User: The target is the PTS IIA-like nitrogen-regulatory protein PtsN from Gammaproteobacteria.

Target sequence: MLLESIISPELTFCNVEGGSKKRLLETSAELIAGKVDVDPDEVYEALIAREQLGSTGLGNGIAIPHCRVPKCKKTIGCLIKLASPIDFDAIDQKPVDLLFFLLVPENTIEGHLEVLRTLAELFKNQSYCEGLRRSQTDSDLYTAAMHTPKDEH

Starting minibinder: MSEEELKEKRRKRMQKILKEFEEEGPEIADKFYLAYIFGDEDVLKSYKDEGKLPPDIYERMLKALREERERVEREIEELERREEEEERQ

A model of the two together, with the target as the first chain:
Amino acid sequence: MLLESIISPELTFCNVEGGSKKRLLETSAELIAGKVDVDPDEVYEALIAREQLGSTGLGNGIAIPHCRVPKCKKTIGCLIKLASPIDFDAIDQKPVDLLFFLLVPENTIEGHLEVLRTLAELFKNQSYCEGLRRSQTDSDLYTAAMHTPKDEH
Amino acid sequence: MSEEELKEKRRKRMQKILKEFEEEGPEIADKFYLAYIFGDEDVLKSYKDEGKLPPDIYERMLKALREERERVEREIEELERREEEEERQ
Repeated sequence: MLLESIISPELTFCNVEGGSKKRLLETSAELIAGKVDVDPDEVYEALIAREQLGSTGLGNGIAIPHCRVPKCKKTIGCLIKLASPIDFDAIDQKPVDLLFFLLVPENTIEGHLEVLRTLAELFKNQSYCEGLRRSQTDSDLYTAAMHTPKDEH
Repeated sequence: MSEEELKEKRRKRMQKILKEFEEEGPEIADKFYLAYIFGDEDVLKSYKDEGKLPPDIYERMLKALREERERVEREIEELERREEEEERQ
């Protein structure tokens, strides 16, 4: 349905310098902790632990890093466009330049499943991703993320 | 086996699994991969309940997802055991 509950302008960052996969996960945890009340070390360690299970690279330059964070009180989304693509161990072996981070409270939250499916379907849409990739500022990126292709079933 | 070798082994294994589901259609294989990435069987169930995933394919996918999760868990436990031994030495 609507992405407004999971995507916010405060957690939308354009032109982020990635470096390496580990450095990006660390930087992203710090960016998120700068805007919401979470422990950046706890977030980083949870993200690293999740990547150990297998890359969250969706393919075509997109990743959806996600983890459960024990002290997180609500689901937090963070959209990042990298200045330059980085190796993210994606299944198609393409470097990643678009990432959507999802931090979930330790308890399972069923209501967010539909939002996750919607977001994943949007990332399969070439026109939507081209809009994200054309963004030059945090504001452009947020605006592009909220302009979905026709929202019919 | 090193962490990097395990990542490559998993990538190849997942590519093989996805290729088998691509025989049912690329959009069908995509549904499996999304469930795998999110680590959530309910992704598959929601597609099945909406009539977007045939029940027999849903059951095959559920089995494949659970088997892969068990393999990865064993691999992680083995890696952690080796790292603990190396730190004590």

Reply: All structures and binding outcomes here are computed predictions, with no measurement behind them.

User: What does D30R do in the binder's second helix?

Reply: It is predicted to be helpful and enters the working design. D30 forms a salt bridge with target K124. R30 instead lies against that lysine, despite their like charges, and hydrogen-bonds to the backbone of target A120. Binder E27 takes over the salt bridge, and binder D40 gains contact with target L113. The longer side chain may allow a better fit while a neighbor supplies the negative charge.

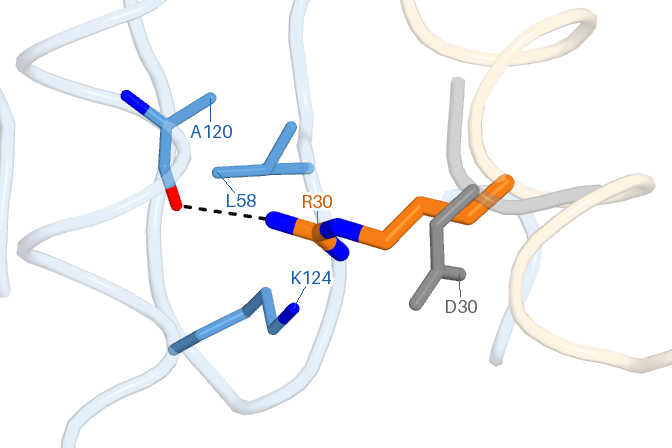
D30R beside target L58, A120 and K124, with the old side chain gray, the new one orange and target residues blue. In every panel, a dashed line is a polar contact in that particular model; the description keeps to bonds found in a majority of the models.

User: What about I37V and F38I together, further along that helix?

Reply: The modelled interface improves, so both are carried forward. V37 retains contact with target T56 and the backbone hydrogen bond to R50, loses the one to H66, and adds L58 and I64. I38 keeps the phenylalanine's backbone bond to H66 and its contact with L116, but no longer touches R117. Smaller branched side chains may nestle better into this largely nonpolar patch, though neither mutation can take the credit alone.

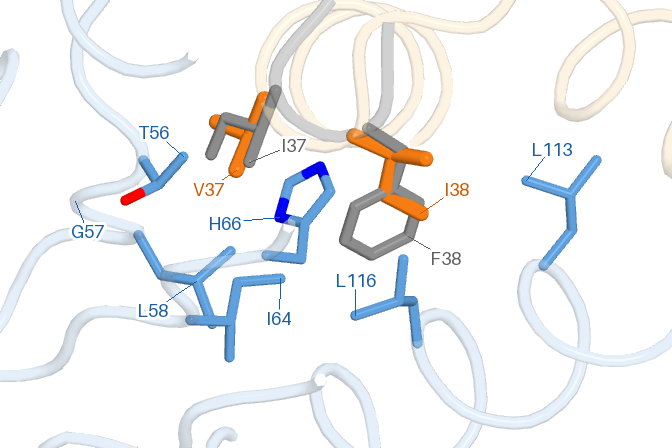
I37V and F38I among target T56, L58, I64, H66 and L116.

User: How does E27K fare, also in the second helix?

Reply: It is predicted to be harmless but brings no gain, so E27 stays. The salt bridge to target K124 disappears, and K27 finds no lasting partner. That charge pair seems dispensable, as solvent-exposed ones often are.

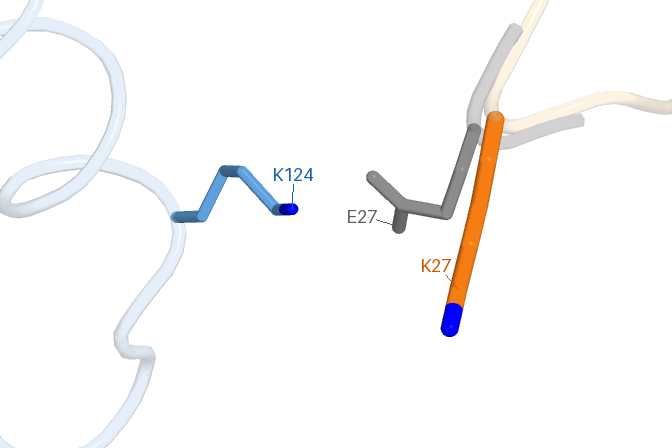
E27K with target K124.

User: And a candidate combining R30F with Y36R?

Reply: Expected affinity is about the same, and neither is adopted. F30 still rests on target K124 but gives up the hydrogen bond to A120. At position 36, a tyrosine that only grazes target R50 and G54 becomes an arginine bonded to the L53 backbone. The changes could be individually minor or could offset each other.

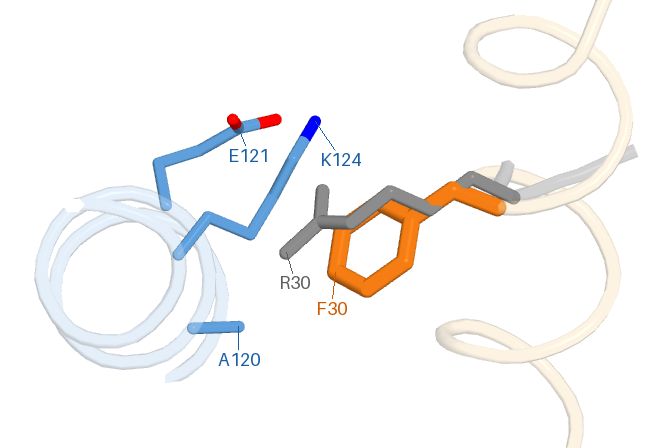
R30F near target A120, E121 and K124.

User: What happens with I38F plus the loop mutation K52L?

Reply: This is a far poorer predicted binder, and both are dropped. F38 keeps the contacts with target H66 and L116 and adds R117, while L52 makes no steady contact, removing a positive charge from near R117. Meanwhile, binder V37 loses target I64 and binder L34 loses R117. The bulky ring may displace its neighbors, but the effect of K52L cannot be separated out.

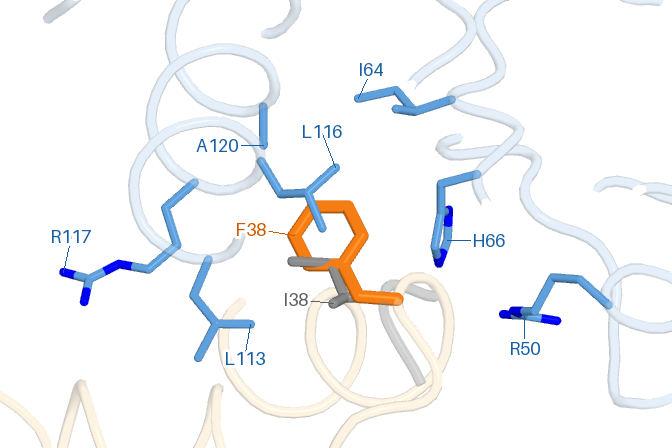
I38F surrounded by target I64, H66, L113, L116 and R117.

User: What does the calculation make of Y47A in the third helix?

Reply: It disfavors the mutation, so Y47 remains. The tyrosine lies against target R117, which alanine cannot reach. Binder E50 also loses its salt bridge to R117, and new contacts elsewhere, such as binder L18 with target I91, do not compensate. Aromatic rings pair well with arginine, and this one may hold R117 in place.

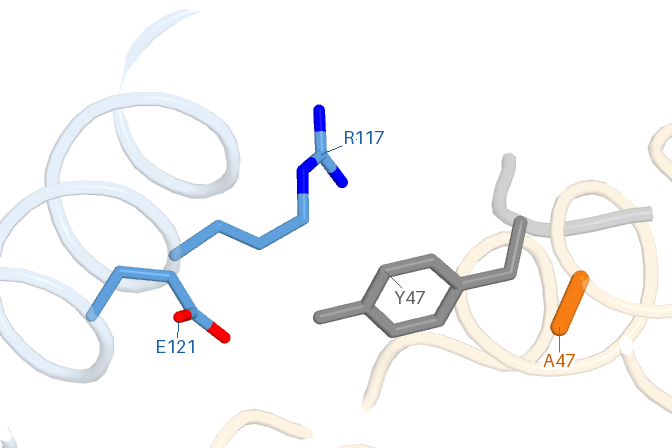
Y47A opposite target R117 and E121.

User: Back in the second helix, what about R30Q?

Reply: The calculation is indifferent, and R30 is kept. Glutamine replaces the arginine's A120 bond and K124 packing with a hydrogen bond to target K124, also removing the like-charge pairing. A positive charge therefore appears unnecessary here.

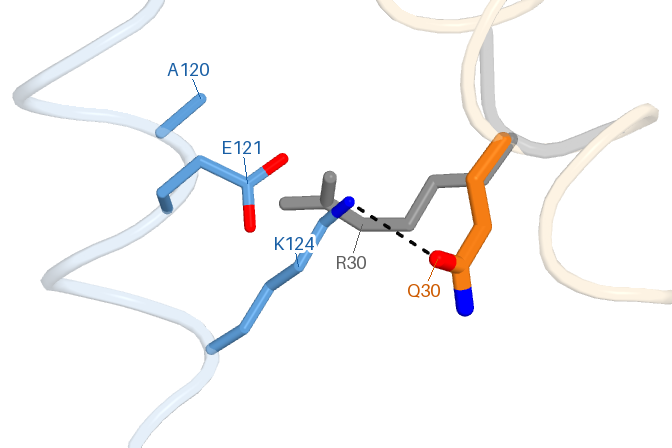
R30Q alongside target A120, E121 and K124.

User: Suppose R30Y is paired with Y33L?

Reply: The modelled interface is about as good as before, so the working design stands. Y30 reproduces the arginine's bond to the target A120 backbone and its packing on K124. L33 loses the tyrosine's hydrogen bond to target G57 and only brushes L58 and I91. Binder R11 and L18 make new contacts around target I91, which might make up for the loss.

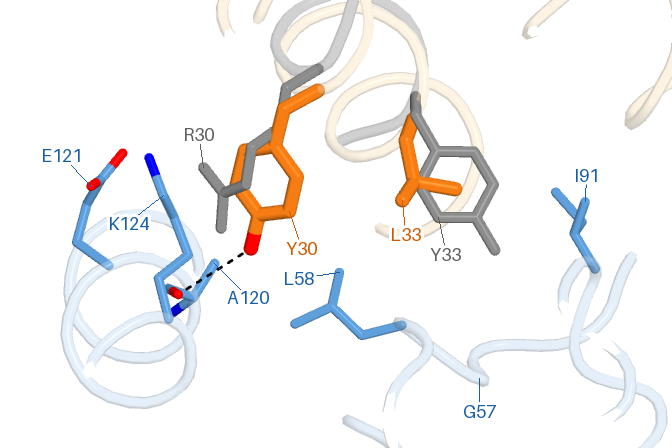
R30Y and Y33L with target G57, L58, I91, A120 and K124.

User: How does Y47N compare with the working design?

Reply: It is expected to reduce affinity and is set aside. Asparagine makes only glancing contact with target R117, where tyrosine packs against it. Together with the alanine result, this suggests that a small side chain, polar or not, cannot replace the ring's broad surface.

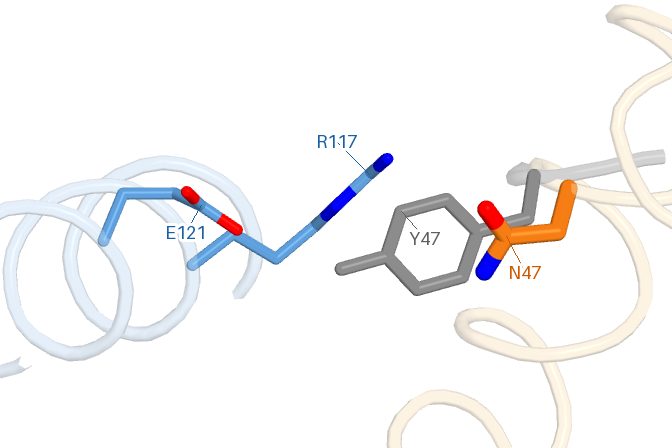
Y47N facing target R117 and E121.

User: What about R11Q in the first helix?

Reply: Predicted binding hardly changes, and R11 stays. Arginine touches target I91 and Q93 and hydrogen-bonds to Q93, whereas glutamine bonds to the A90 backbone. Binder E4 also ceases to sit near the like-charged target D89. This target loop seems to accept either polar partner.

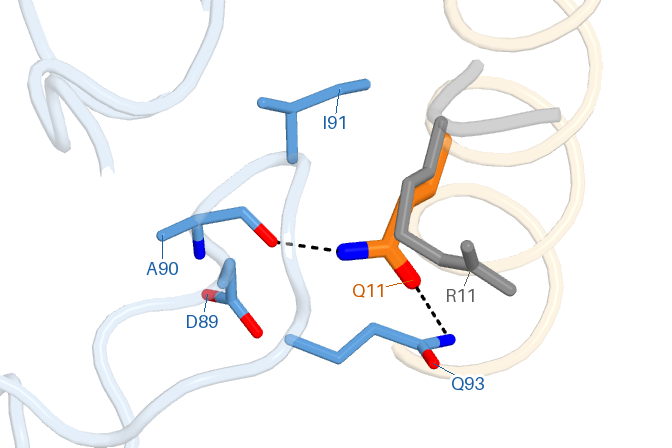
R11Q next to target D89, A90, I91 and Q93.

User: And Y33F, which removes a hydroxyl from the second helix?

Reply: The calculation favors it, and it joins the working design. The hydrogen bond to the target G57 backbone goes, but the ring still packs against L58 and I91. Binder Y36 now reaches target I91, and binder I38 reaches R117. Without the hydroxyl, the ring may settle more freely against its hydrophobic partners. Leucine also lacks that group but makes little contact, which could explain why its candidate shows no gain.

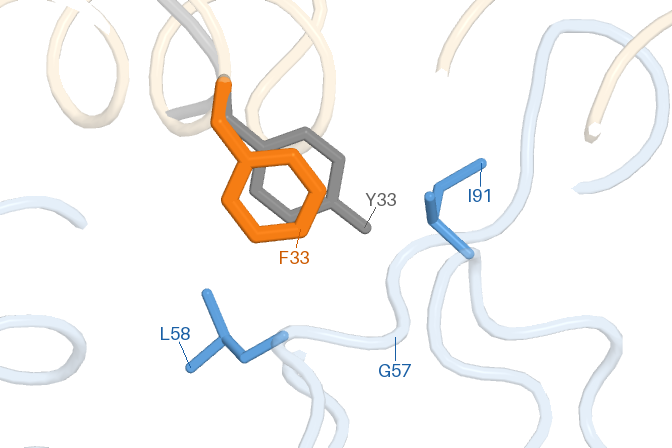
Y33F with target G57, L58 and I91.

User: Does I76V in the fourth helix make a difference?

Reply: No real change in affinity is expected, so I76 is retained. Both side chains rest on target Q52, and the extra carbon of isoleucine apparently adds little.

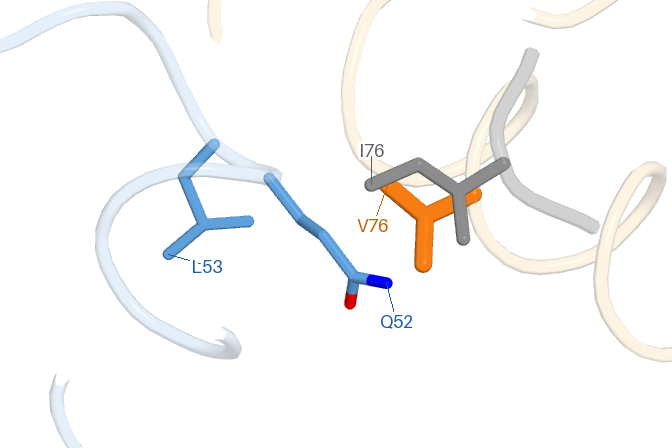
I76V near target Q52 and L53.

User: What is the outcome for Y47F?

Reply: It is predicted to be harmless, without an advantage, and Y47 stays. Phenylalanine preserves the packing on target R117, although binder I38 and V43 lose touch with that arginine. Given the alanine and asparagine results, the ring seems to matter more than the hydroxyl.

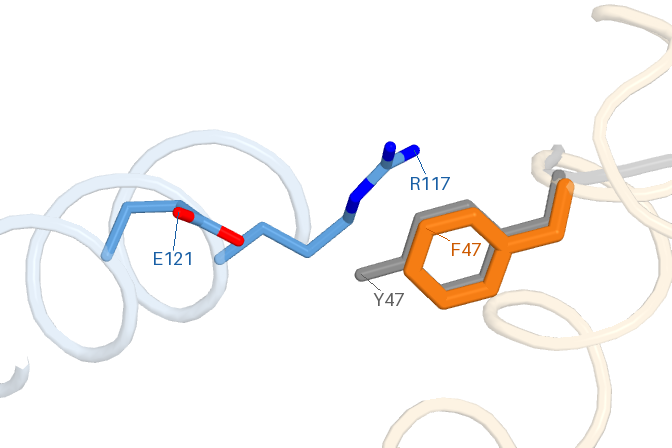
Y47F beside target R117 and E121.

User: How about I76L?

Reply: It makes a comparable predicted binder and is not taken up. Leucine contacts target Q52 as isoleucine and valine do, suggesting that this site is insensitive to the exact aliphatic shape.

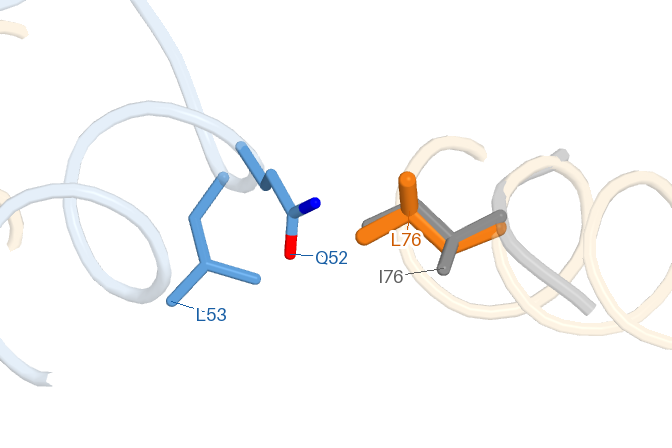
I76L with target Q52 and L53.

User: What does V37N do in the second helix?

Reply: The modelled interface deteriorates sharply, so V37 is kept. Asparagine retains the backbone bond to target R50 and the contacts with T56 and L58, and even adds hydrogen bonds to the T56 and G57 backbones. However, it loses I64, while binder Y36 loses target I91 and binder I38 loses R117. Burying an amide where valine or isoleucine fits probably costs more in shed water and lost packing than the new bonds repay.

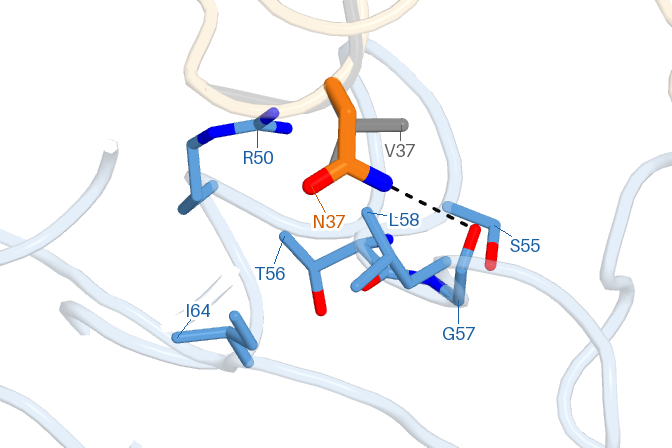
V37N amid target R50, T56, G57, L58 and I64.

User: Which design comes out best overall?

Reply: The one carrying D30R, Y33F, I37V and F38I. It is a far better predicted binder than the starting design, and its interface is modelled with confidence.

Final sequence: MSEEELKEKRRKRMQKILKEFEEEGPEIARKFFLAYVIGDEDVLKSYKDEGKLPPDIYERMLKALREERERVEREIEELERREEEEERQ

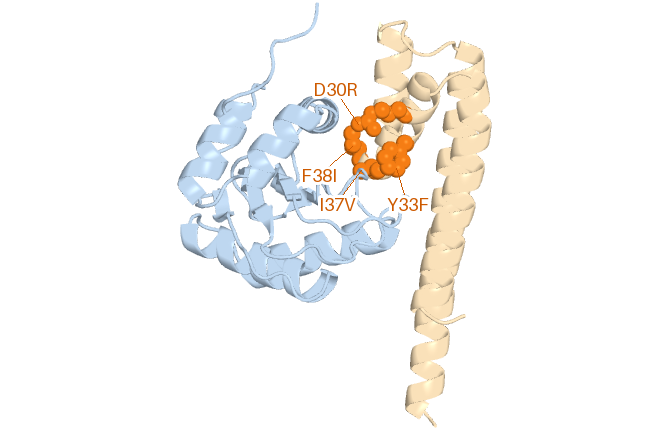
The final complex, with the target pale blue, the binder pale orange and the side chains that differ from the start as orange spheres.

User: So what does this target want from a binder?

Reply: The predictions favor a hydrophobic center on the binder's second helix: phenylalanine at 33 against target L58 and I91, valine at 37 against T56, L58 and I64, and isoleucine at 38 against L116. The evidence for the last two residues comes from a paired change, and their backbones also bond to target R50 and H66. On the third helix, the calculation prefers an aromatic ring at 47 against target R117.

The periphery looks more forgiving. At binder position 30, arginine is favored over aspartate, and glutamine does about as well. Position 11 accepts arginine or glutamine, 27 either charge, and 76 isoleucine, valine or leucine.

The predictions argue against asparagine at 37, small side chains at 47, and I38F combined with K52L. Across these candidates, they tend to reward well-fitted packing over additional hydrogen bonds or salt bridges.